Nanobody mutations against a DinB-like domain-containing protein

The target is a DinB-like domain-containing protein from unclassified Acidobacteriota: MTSGRWVAIGIVCASLASGHVSHAQAPAPKPDPVLRDVLLQQWTDIGEKIIKMAEELPADKYDFRPTPEVRTFADVLRHVAFWNLYVQKTARGEKIDARQNELPKAEYPTKDKIVQALKRTFADATAELKKEAASPIAKRAGLWVTFTEHSGEHYGQLVVYYRLNGIVPPASRPGA

The starting nanobody, numbered sequentially along its chain: EVQLVESGGGLVQAGGSLRLSCVASGIFSRSSPMAWYRQPPGNERDWVATIVAGLINYADSVKGRFTVSRDNAKNTLYLQMNSLEPEDTATYYCWDPFAEIWGQGTLVTVSS

Folding the sequences together gives this model.
Amino acid sequence: MTSGRWVAIGIVCASLASGHVSHAQAPAPKPDPVLRDVLLQQWTDIGEKIIKMAEELPADKYDFRPTPEVRTFADVLRHVAFWNLYVQKTARGEKIDARQNELPKAEYPTKDKIVQALKRTFADATAELKKEAASPIAKRAGLWVTFTEHSGEHYGQLVVYYRLNGIVPPASRPGA
Amino acid sequence: EVQLVESGGGLVQAGGSLRLSCVASGIFSRSSPMAWYRQPPGNERDWVATIVAGLINYADSVKGRFTVSRDNAKNTLYLQMNSLEPEDTATYYCWDPFAEIWGQGTLVTVSS
Repeated sequence: MTSGRWVAIGIVCASLASGHVSHAQAPAPKPDPVLRDVLLQQWTDIGEKIIKMAEELPADKYDFRPTPEVRTFADVLRHVAFWNLYVQKTARGEKIDARQNELPKAEYPTKDKIVQALKRTFADATAELKKEAASPIAKRAGLWVTFTEHSGEHYGQLVVYYRLNGIVPPASRPGA
Repeated sequence: EVQLVESGGGLVQAGGSLRLSCVASGIFSRSSPMAWYRQPPGNERDWVATIVAGLINYADSVKGRFTVSRDNAKNTLYLQMNSLEPEDTATYYCWDPFAEIWGQGTLVTVSS
């Protein structure tokens, strides 16, 4: 259910802007500003919810984890921020090593540094999404859906961390 | 538990071709990025290629010679390696960063 339909949708129009391309006879995807706007809304919405949770959790709770087998709150945010950078670089066709998987703790050890990195990496990825013309967005829709879903998975994880600490998440408050 | 198993390695002469497979078993996310890495004898693992939702990026050293593809029905990632050279000799691994697992590797030896 998650990505299959979106991944499959690309097969007709992509044919992968590879260089064989190819003669004037190959069809170009039509612009679809509705698709870009939906992706942008969803990406922005999940980013804002995660940032608000990062800002509002007290610093002394940043090392909390429900069990030893899962990431701490801080490490979840370092992980999300890394994958925001990954999305930005991938959208630009730039290399990034997926083995890193998280921003390094040594460079981002505190709440303030983590929150700053999270805001910057969401903003940079959002800027890439805004730049894409409708034709490129059709080829890259799978990328944005995949990482909106990834952020949503971690948002849900962080909601549980909040609740286990007796705190109501910002987006779960009445009137939110 | 998710497991990744590579196969298709072997001995091949320079200029030859091989196709590697990475088969995933267990509960597996088809939306995860997947990657190929290689480890030359006595060296570090080097990135070869990544696939994310049909977008594929290659290391400069393999562009034009290697091709990644994915068969979701078989939960299999492929690496087609053409125009092999002795410096392509390595153990090849697939990597799933979301599950944080490596396969066990398949050895490719390219002789001159």

All structures and binding outcomes here are computed, not measured.

Is the I56→E/N57→Q mutant predicted to bind the target less well than the starting design? In the binder's CDR2, I56 has no lasting contact and N57 grazes target T90.

No, it is predicted to bind far better, and it becomes the incumbent, on which further mutations are made. Q57 hydrogen-bonds to the backbone of target E94, while E56 stays free. Binder Y37 gains a hydrogen bond to target R99's backbone, and binder D60 a salt bridge to target K95. These polar links plausibly secure the binder against the target's loop.

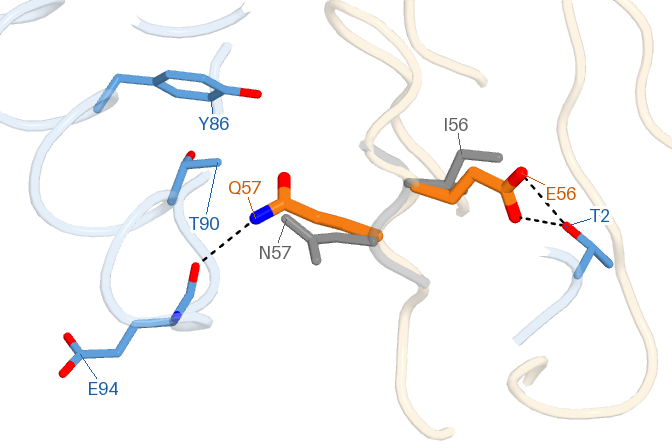
I56→E/N57→Q near target Y86, T90 and E94, with old side chains gray, new ones orange and target residues blue. These views use one predicted model apiece and draw its polar contacts as dashes; the discussion ignores those that don't recur across predictions.

True or false: V52→I/L55→F/A99→K would outperform the incumbent in predicted binding. In CDR2, V52 rests against target Y86 and F147, and L55 against target L143; A99 in CDR3 has no regular partner.

False, the two are predicted to roughly tie, and the incumbent stays. I52 adds target L143 and T146, and F55 moves to target T90 and R140. Binder S31 gains a hydrogen bond to target E149, but binder Y37 loses those to target D97 and R99, so gains and losses may cancel.

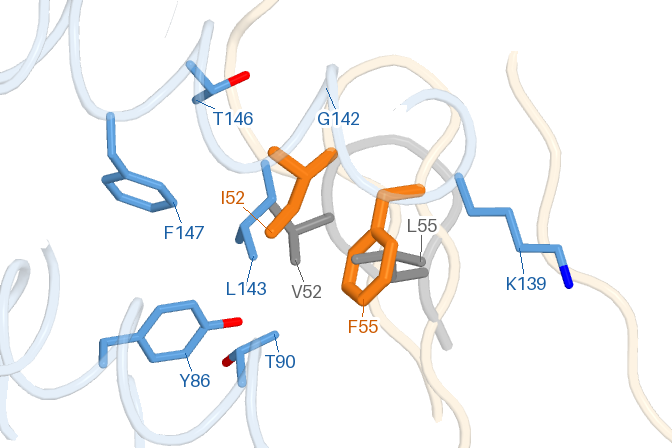
V52→I/L55→F with target Y86, T90, L143, T146 and F147.

What does P97→M/E100→Q do to predicted affinity? In CDR3, P97 touches target W83 and hydrogen-bonds through its backbone to target N101. E100 forms a salt bridge with target R71 but lies near the like-charged target E102.

It raises predicted affinity, and this mutant takes over. M97 spans target W83, Y86 and A98, and Q100 lies against target N101. Flexible methionine probably fills this aromatic patch more fully, and neutral glutamine may relieve repulsion, together outweighing the loss of the salt bridge and of binder Y37's hydrogen bonds.

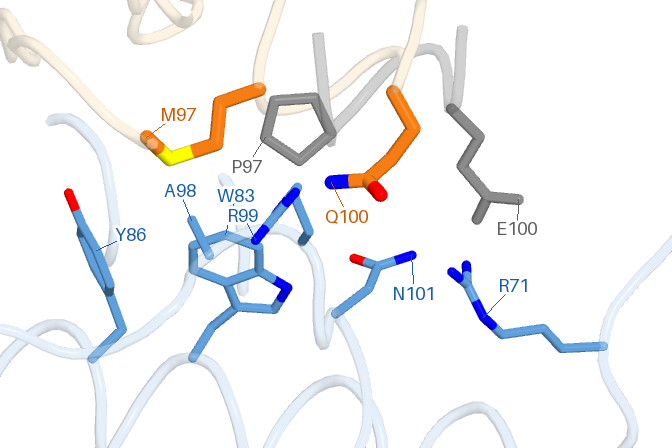
P97→M/E100→Q with target R71, W83, Y86, A98 and N101.

Is P33→G/T50→V/W95→Y a predicted improvement over the incumbent? P33 in CDR1 contacts target T146, T50 in CDR2 brushes target Y86, and W95 in CDR3 covers target A98 and R99.

No, it is a large predicted step backward and is dropped. The binder sits differently: V50 meets target A98, G33 has no lasting contact, and Y95 only skims target N101. Losing proline's rigidity or tryptophan's broad ring could explain the shift.

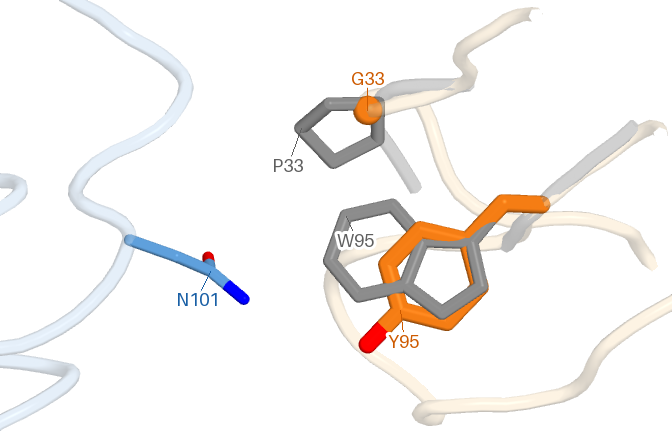
P33→G/W95→Y with target N101, the old binder superimposed on the new pose.

If you tried F28→T/Q100→E, what outcome for binding would you anticipate? F28 in CDR1 does not engage the target, while Q100 leans on target N101.

A steep decline is predicted, so the incumbent holds. E100 regains the salt bridge to target R71 and hydrogen-bonds to target N101, and T28 stays unengaged. These contacts do not explain the decline; the restored charge may carry a cost, or F28 may support CDR1's shape.

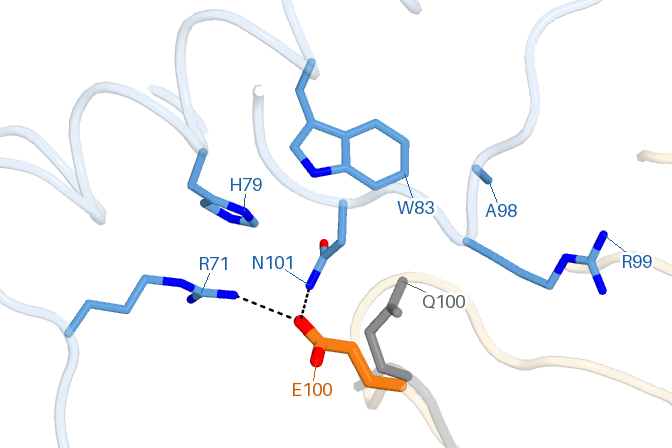
Q100→E with target R71, W83, R99 and N101.

Is L55→F/M97→F expected to bind less well than the incumbent? Binder L55 touches target L143, and binder M97 lies across target W83, Y86 and A98.

Yes, far less well by prediction, and it is discarded. No reliable binding arrangement emerges, so the new contacts are unknown. A rigid ring may not fit where methionine bends, though F55 could also be responsible.

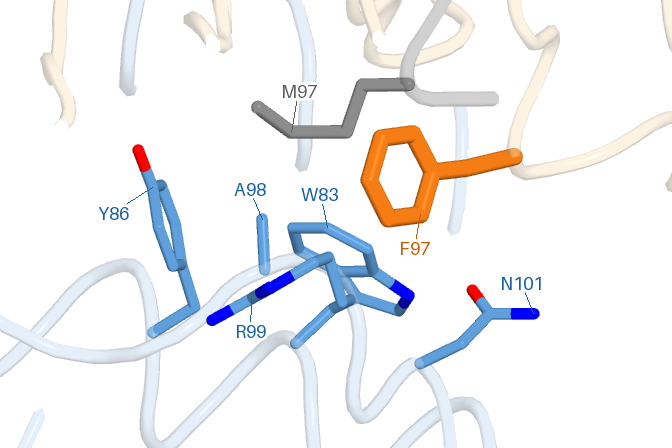
M97→F with target W83, Y86 and A98.

True or false: A53→Y/L55→M/M97→F would beat the incumbent in modelled binding. A53 in CDR2 sits against target G142, L55 against target L143, and M97 against target W83, Y86 and A98.

False, it is predicted to fall far short and is not kept. The binder cannot be placed with confidence. Sharing M97→F with the previous mutant casts suspicion on that ring, but tyrosine at 53 might also crowd the target's helix.

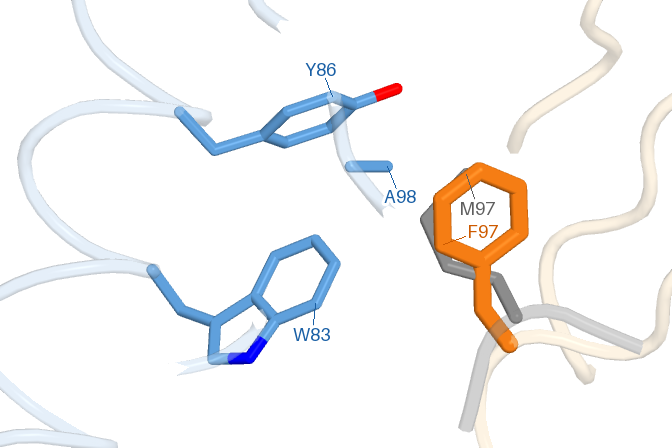
M97→F with target W83, Y86 and A98, the mutant superimposed on the earlier design's pose.

What does M34→L/Q100→R do to computed affinity? M34 in CDR1 has no persistent target contact, and Q100 touches target N101.

It lowers computed affinity sharply, leaving the incumbent in place. R100 still touches target N101 and L34 gains no partner, so the contacts offer no explanation. Arginine might be unwelcome near the target's R71 and R99, or leucine might disturb the binder's core.

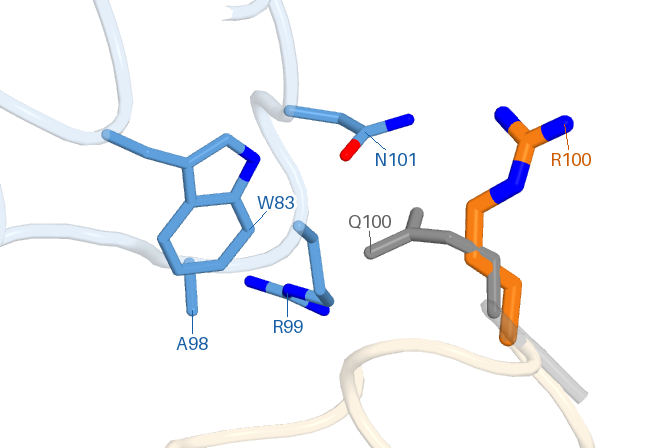
Q100→R with target W83, A98, R99 and N101.

Is P33→L/W95→E an improvement in predicted binding? Binder P33 meets target T146, and binder W95 lies over target A98 and R99.

No, it is predicted to be a major setback and is set aside. Its position on the target is uncertain. Glutamate would give up the flat surface that tryptophan offers an arginine side chain, and leucine could alter CDR1, so either mutation might unseat the binder.

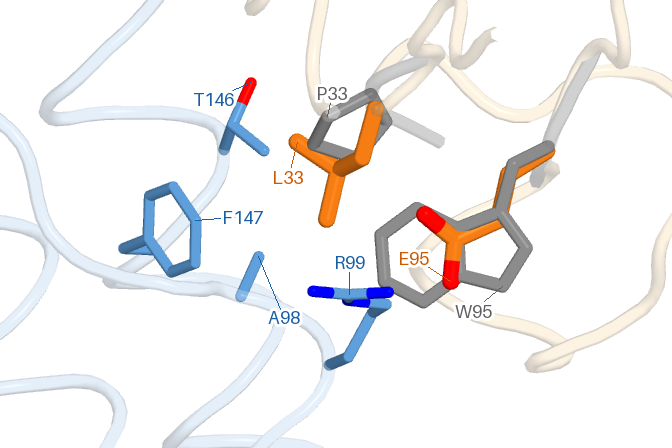
P33→L/W95→E with target A98, R99, T146 and F147, the mutant overlaid on the earlier design's pose.

What would you anticipate for binding from R30→T/V52→I/G54→D? Binder V52 now touches target L143, while R30 in CDR1 and G54 in CDR2 lack regular partners.

An improvement is predicted, and this becomes the incumbent. I52 reaches target Y86, L143, T146 and F147, although binder Q57 loses its hydrogen bond to target E94. The extra methyl group probably fills this largely hydrophobic patch better. T30 and D54 remain out of contact but may contribute indirectly, since V52→I with other companions only tied.

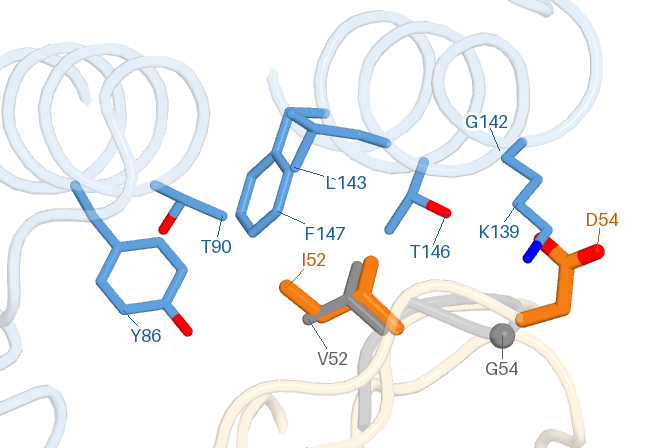
V52→I/G54→D with target Y86, L143, T146 and F147.

Is L55→Y/A99→K/Q100→E predicted to bind less well than the incumbent? Binder L55 now just brushes target T90, K139 and L143, A99 is unengaged, and Q100 rests on target N101.

Yes, predicted binding is weaker, and the mutations are left behind. Y55 hydrogen-bonds to target T90's backbone, E100 links to target R71 and N101, and K99 stays free. Binder Q57 recovers its bond to target E94, but binder M97 loses target A98. The added polar links may not repay the lost packing and the cost of shedding water.

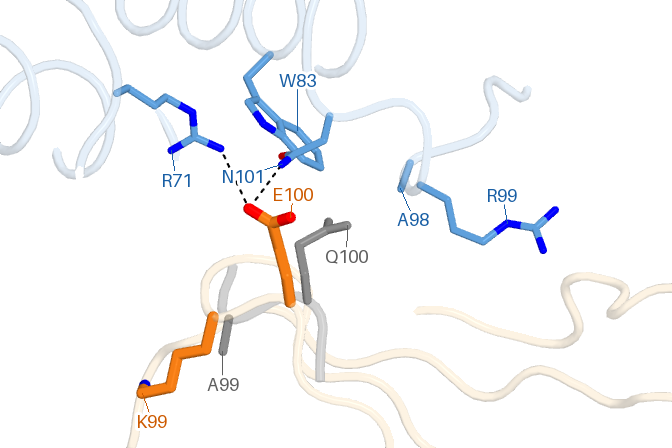
A99→K/Q100→E with target R71, A98, R99 and N101.

True or false: I52→L/Q100→S would outdo the incumbent in predicted binding. Binder I52 nestles among target Y86, L143, T146 and F147, and Q100 touches target N101.

False, it is predicted to underperform by a wide margin, so the incumbent remains. L52 keeps target L143 and F147 but loses Y86 and T146. Binder S100 hydrogen-bonds to target N101, and binder S31 to target E149. Isoleucine's branching probably fits the patch better, and serine may be too short to replace glutamine's packing.

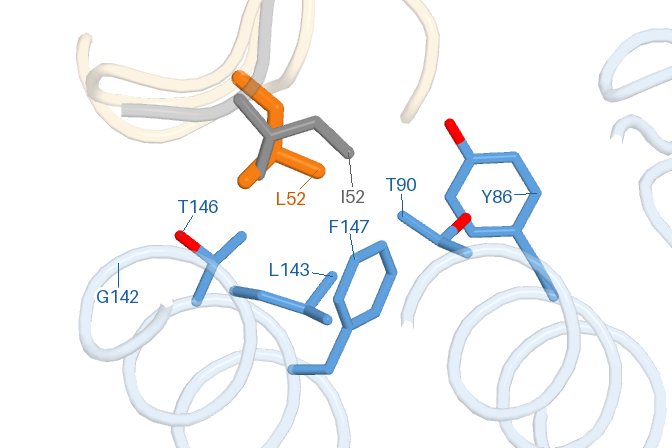
I52→L with target Y86, L143, T146 and F147.

How does F28→T/L55→F change modelled affinity? Binder F28 has no stable contact, and L55 grazes target T90, K139 and L143.

It lowers modelled affinity greatly and is not adopted. F55 settles against target T90 and R140, T28 remains free, and binder Y58 and D60 lose their links to target K95. The larger ring may pull this region away from the target's loop, but F28→T also appeared in an earlier steep decline.

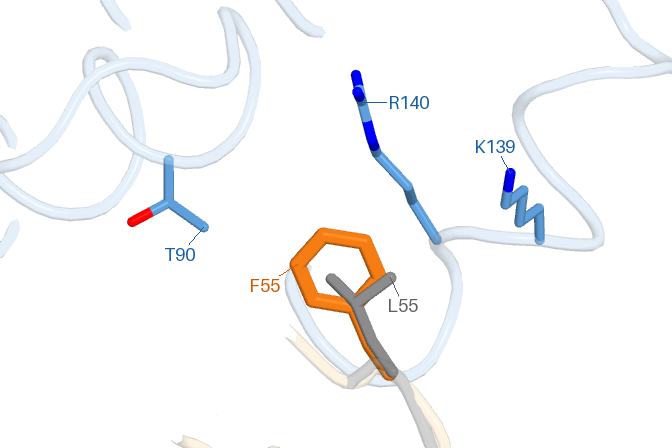
L55→F with target T90, K139 and R140, the old binder overlaid on the new pose.

Does S32→T/L55→F improve on the incumbent's predicted binding? S32 in CDR1 has no regular partner, and L55 lightly touches target T90, K139 and L143.

No, it is a large predicted step backward and is rejected. F55 again meets target T90 and R140, and T32 stays unengaged, so the contacts give no clear cause. Phenylalanine at 55 looks unfavorable, though its presence in an earlier tie suggests that context matters.

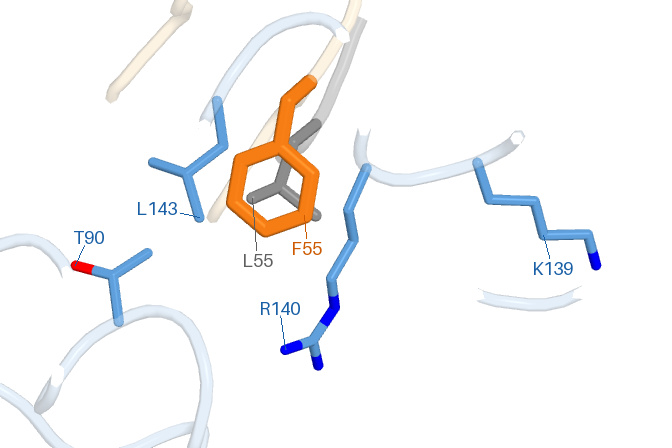
L55→F with target T90, K139, R140 and L143.

If you tried P33→Y/D54→Y, what would you expect for binding? Binder P33 sits against target T146, and D54 makes no lasting contact.

A severe decline is predicted, and the incumbent stands. No dependable placement is found. Every mutant replacing P33 has fared far worse, which suggests that its compact, rigid ring matters, although each carries other mutations too.

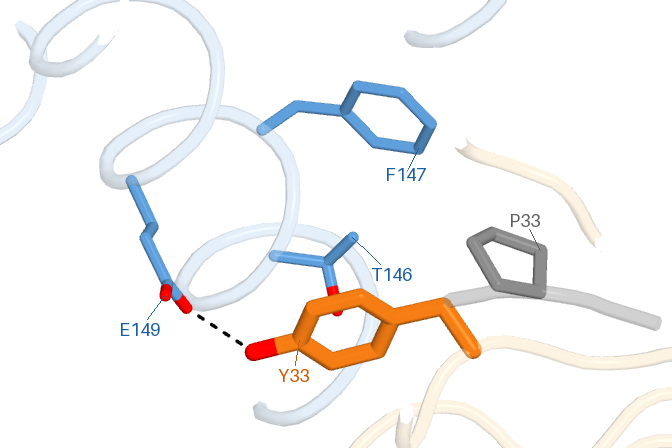
P33→Y with target T146, F147 and E149.

Is S31→N/D54→F/F98→L expected to bind less well than the incumbent? S31 in CDR1 skims target T146, D54 is unengaged, and F98 in CDR3 presses against target T146, F147 and H150.

Yes, much less well by prediction, and it is dropped. The modelled complex is too uncertain to assign contacts. Leucine may fail to replace aromatic packing against target F147 and H150, though this mutant, like the previous one, also puts a ring at binder position 54.

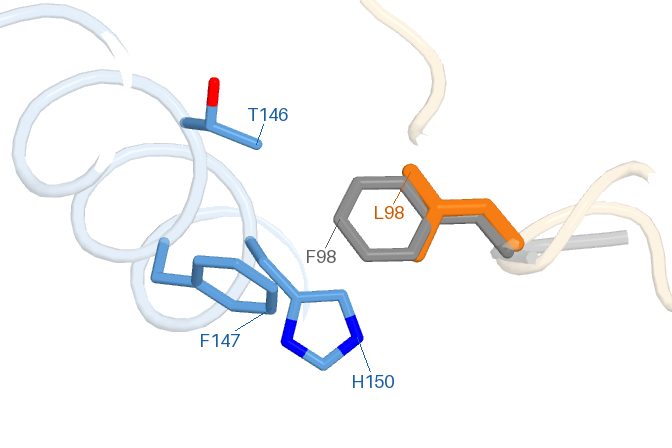
F98→L with target T146, F147 and H150, the mutant superimposed on the earlier design's pose.

The best design overall carries R30→T/V52→I/G54→D/I56→E/N57→Q/P97→M/E100→Q. It is predicted to bind far better than the start, with a confidently modelled interface.

Its sequence: EVQLVESGGGLVQAGGSLRLSCVASGIFSTSSPMAWYRQPPGNERDWVATIIADLEQYADSVKGRFTVSRDNAKNTLYLQMNSLEPEDTATYYCWDMFAQIWGQGTLVTVSS

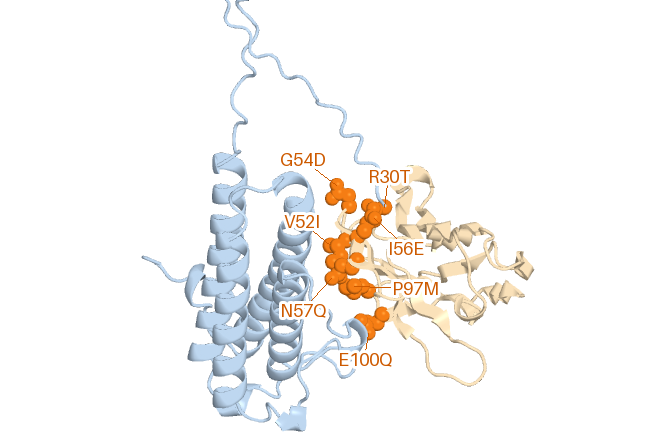
The whole final complex, with the target pale blue, the binder pale orange and side chains that differ from the start as orange spheres.

The predictions favor closely fitted hydrophobic side chains against this target's helices. These are isoleucine at binder position 52 for target Y86, L143, T146 and F147, flexible methionine at 97 for target W83 and Y86, and phenylalanine at 98 for target T146, F147 and H150. Beside them, the binder's compact P33 and A53 meet target T146 and G142, respectively.

Along the target's loop, they favor aromatic packing backed by polar links. Binder Y37, W95 and W102 lie against target R99, to which binder R45 adds a backbone hydrogen bond. Binder W47, Y58 and D60 hold target K95, and neutral glutamine at 100 rests on target N101.

Because no mutation is tested alone, individual preferences remain inferences. Still, the predictions favor keeping binder F28, P33, W95 and F98, and avoiding aromatic rings at 53 to 55 and 97, leucine at 52, and charged or very short side chains at 100. They also argue against giving up snug packing for an extra hydrogen bond or salt bridge.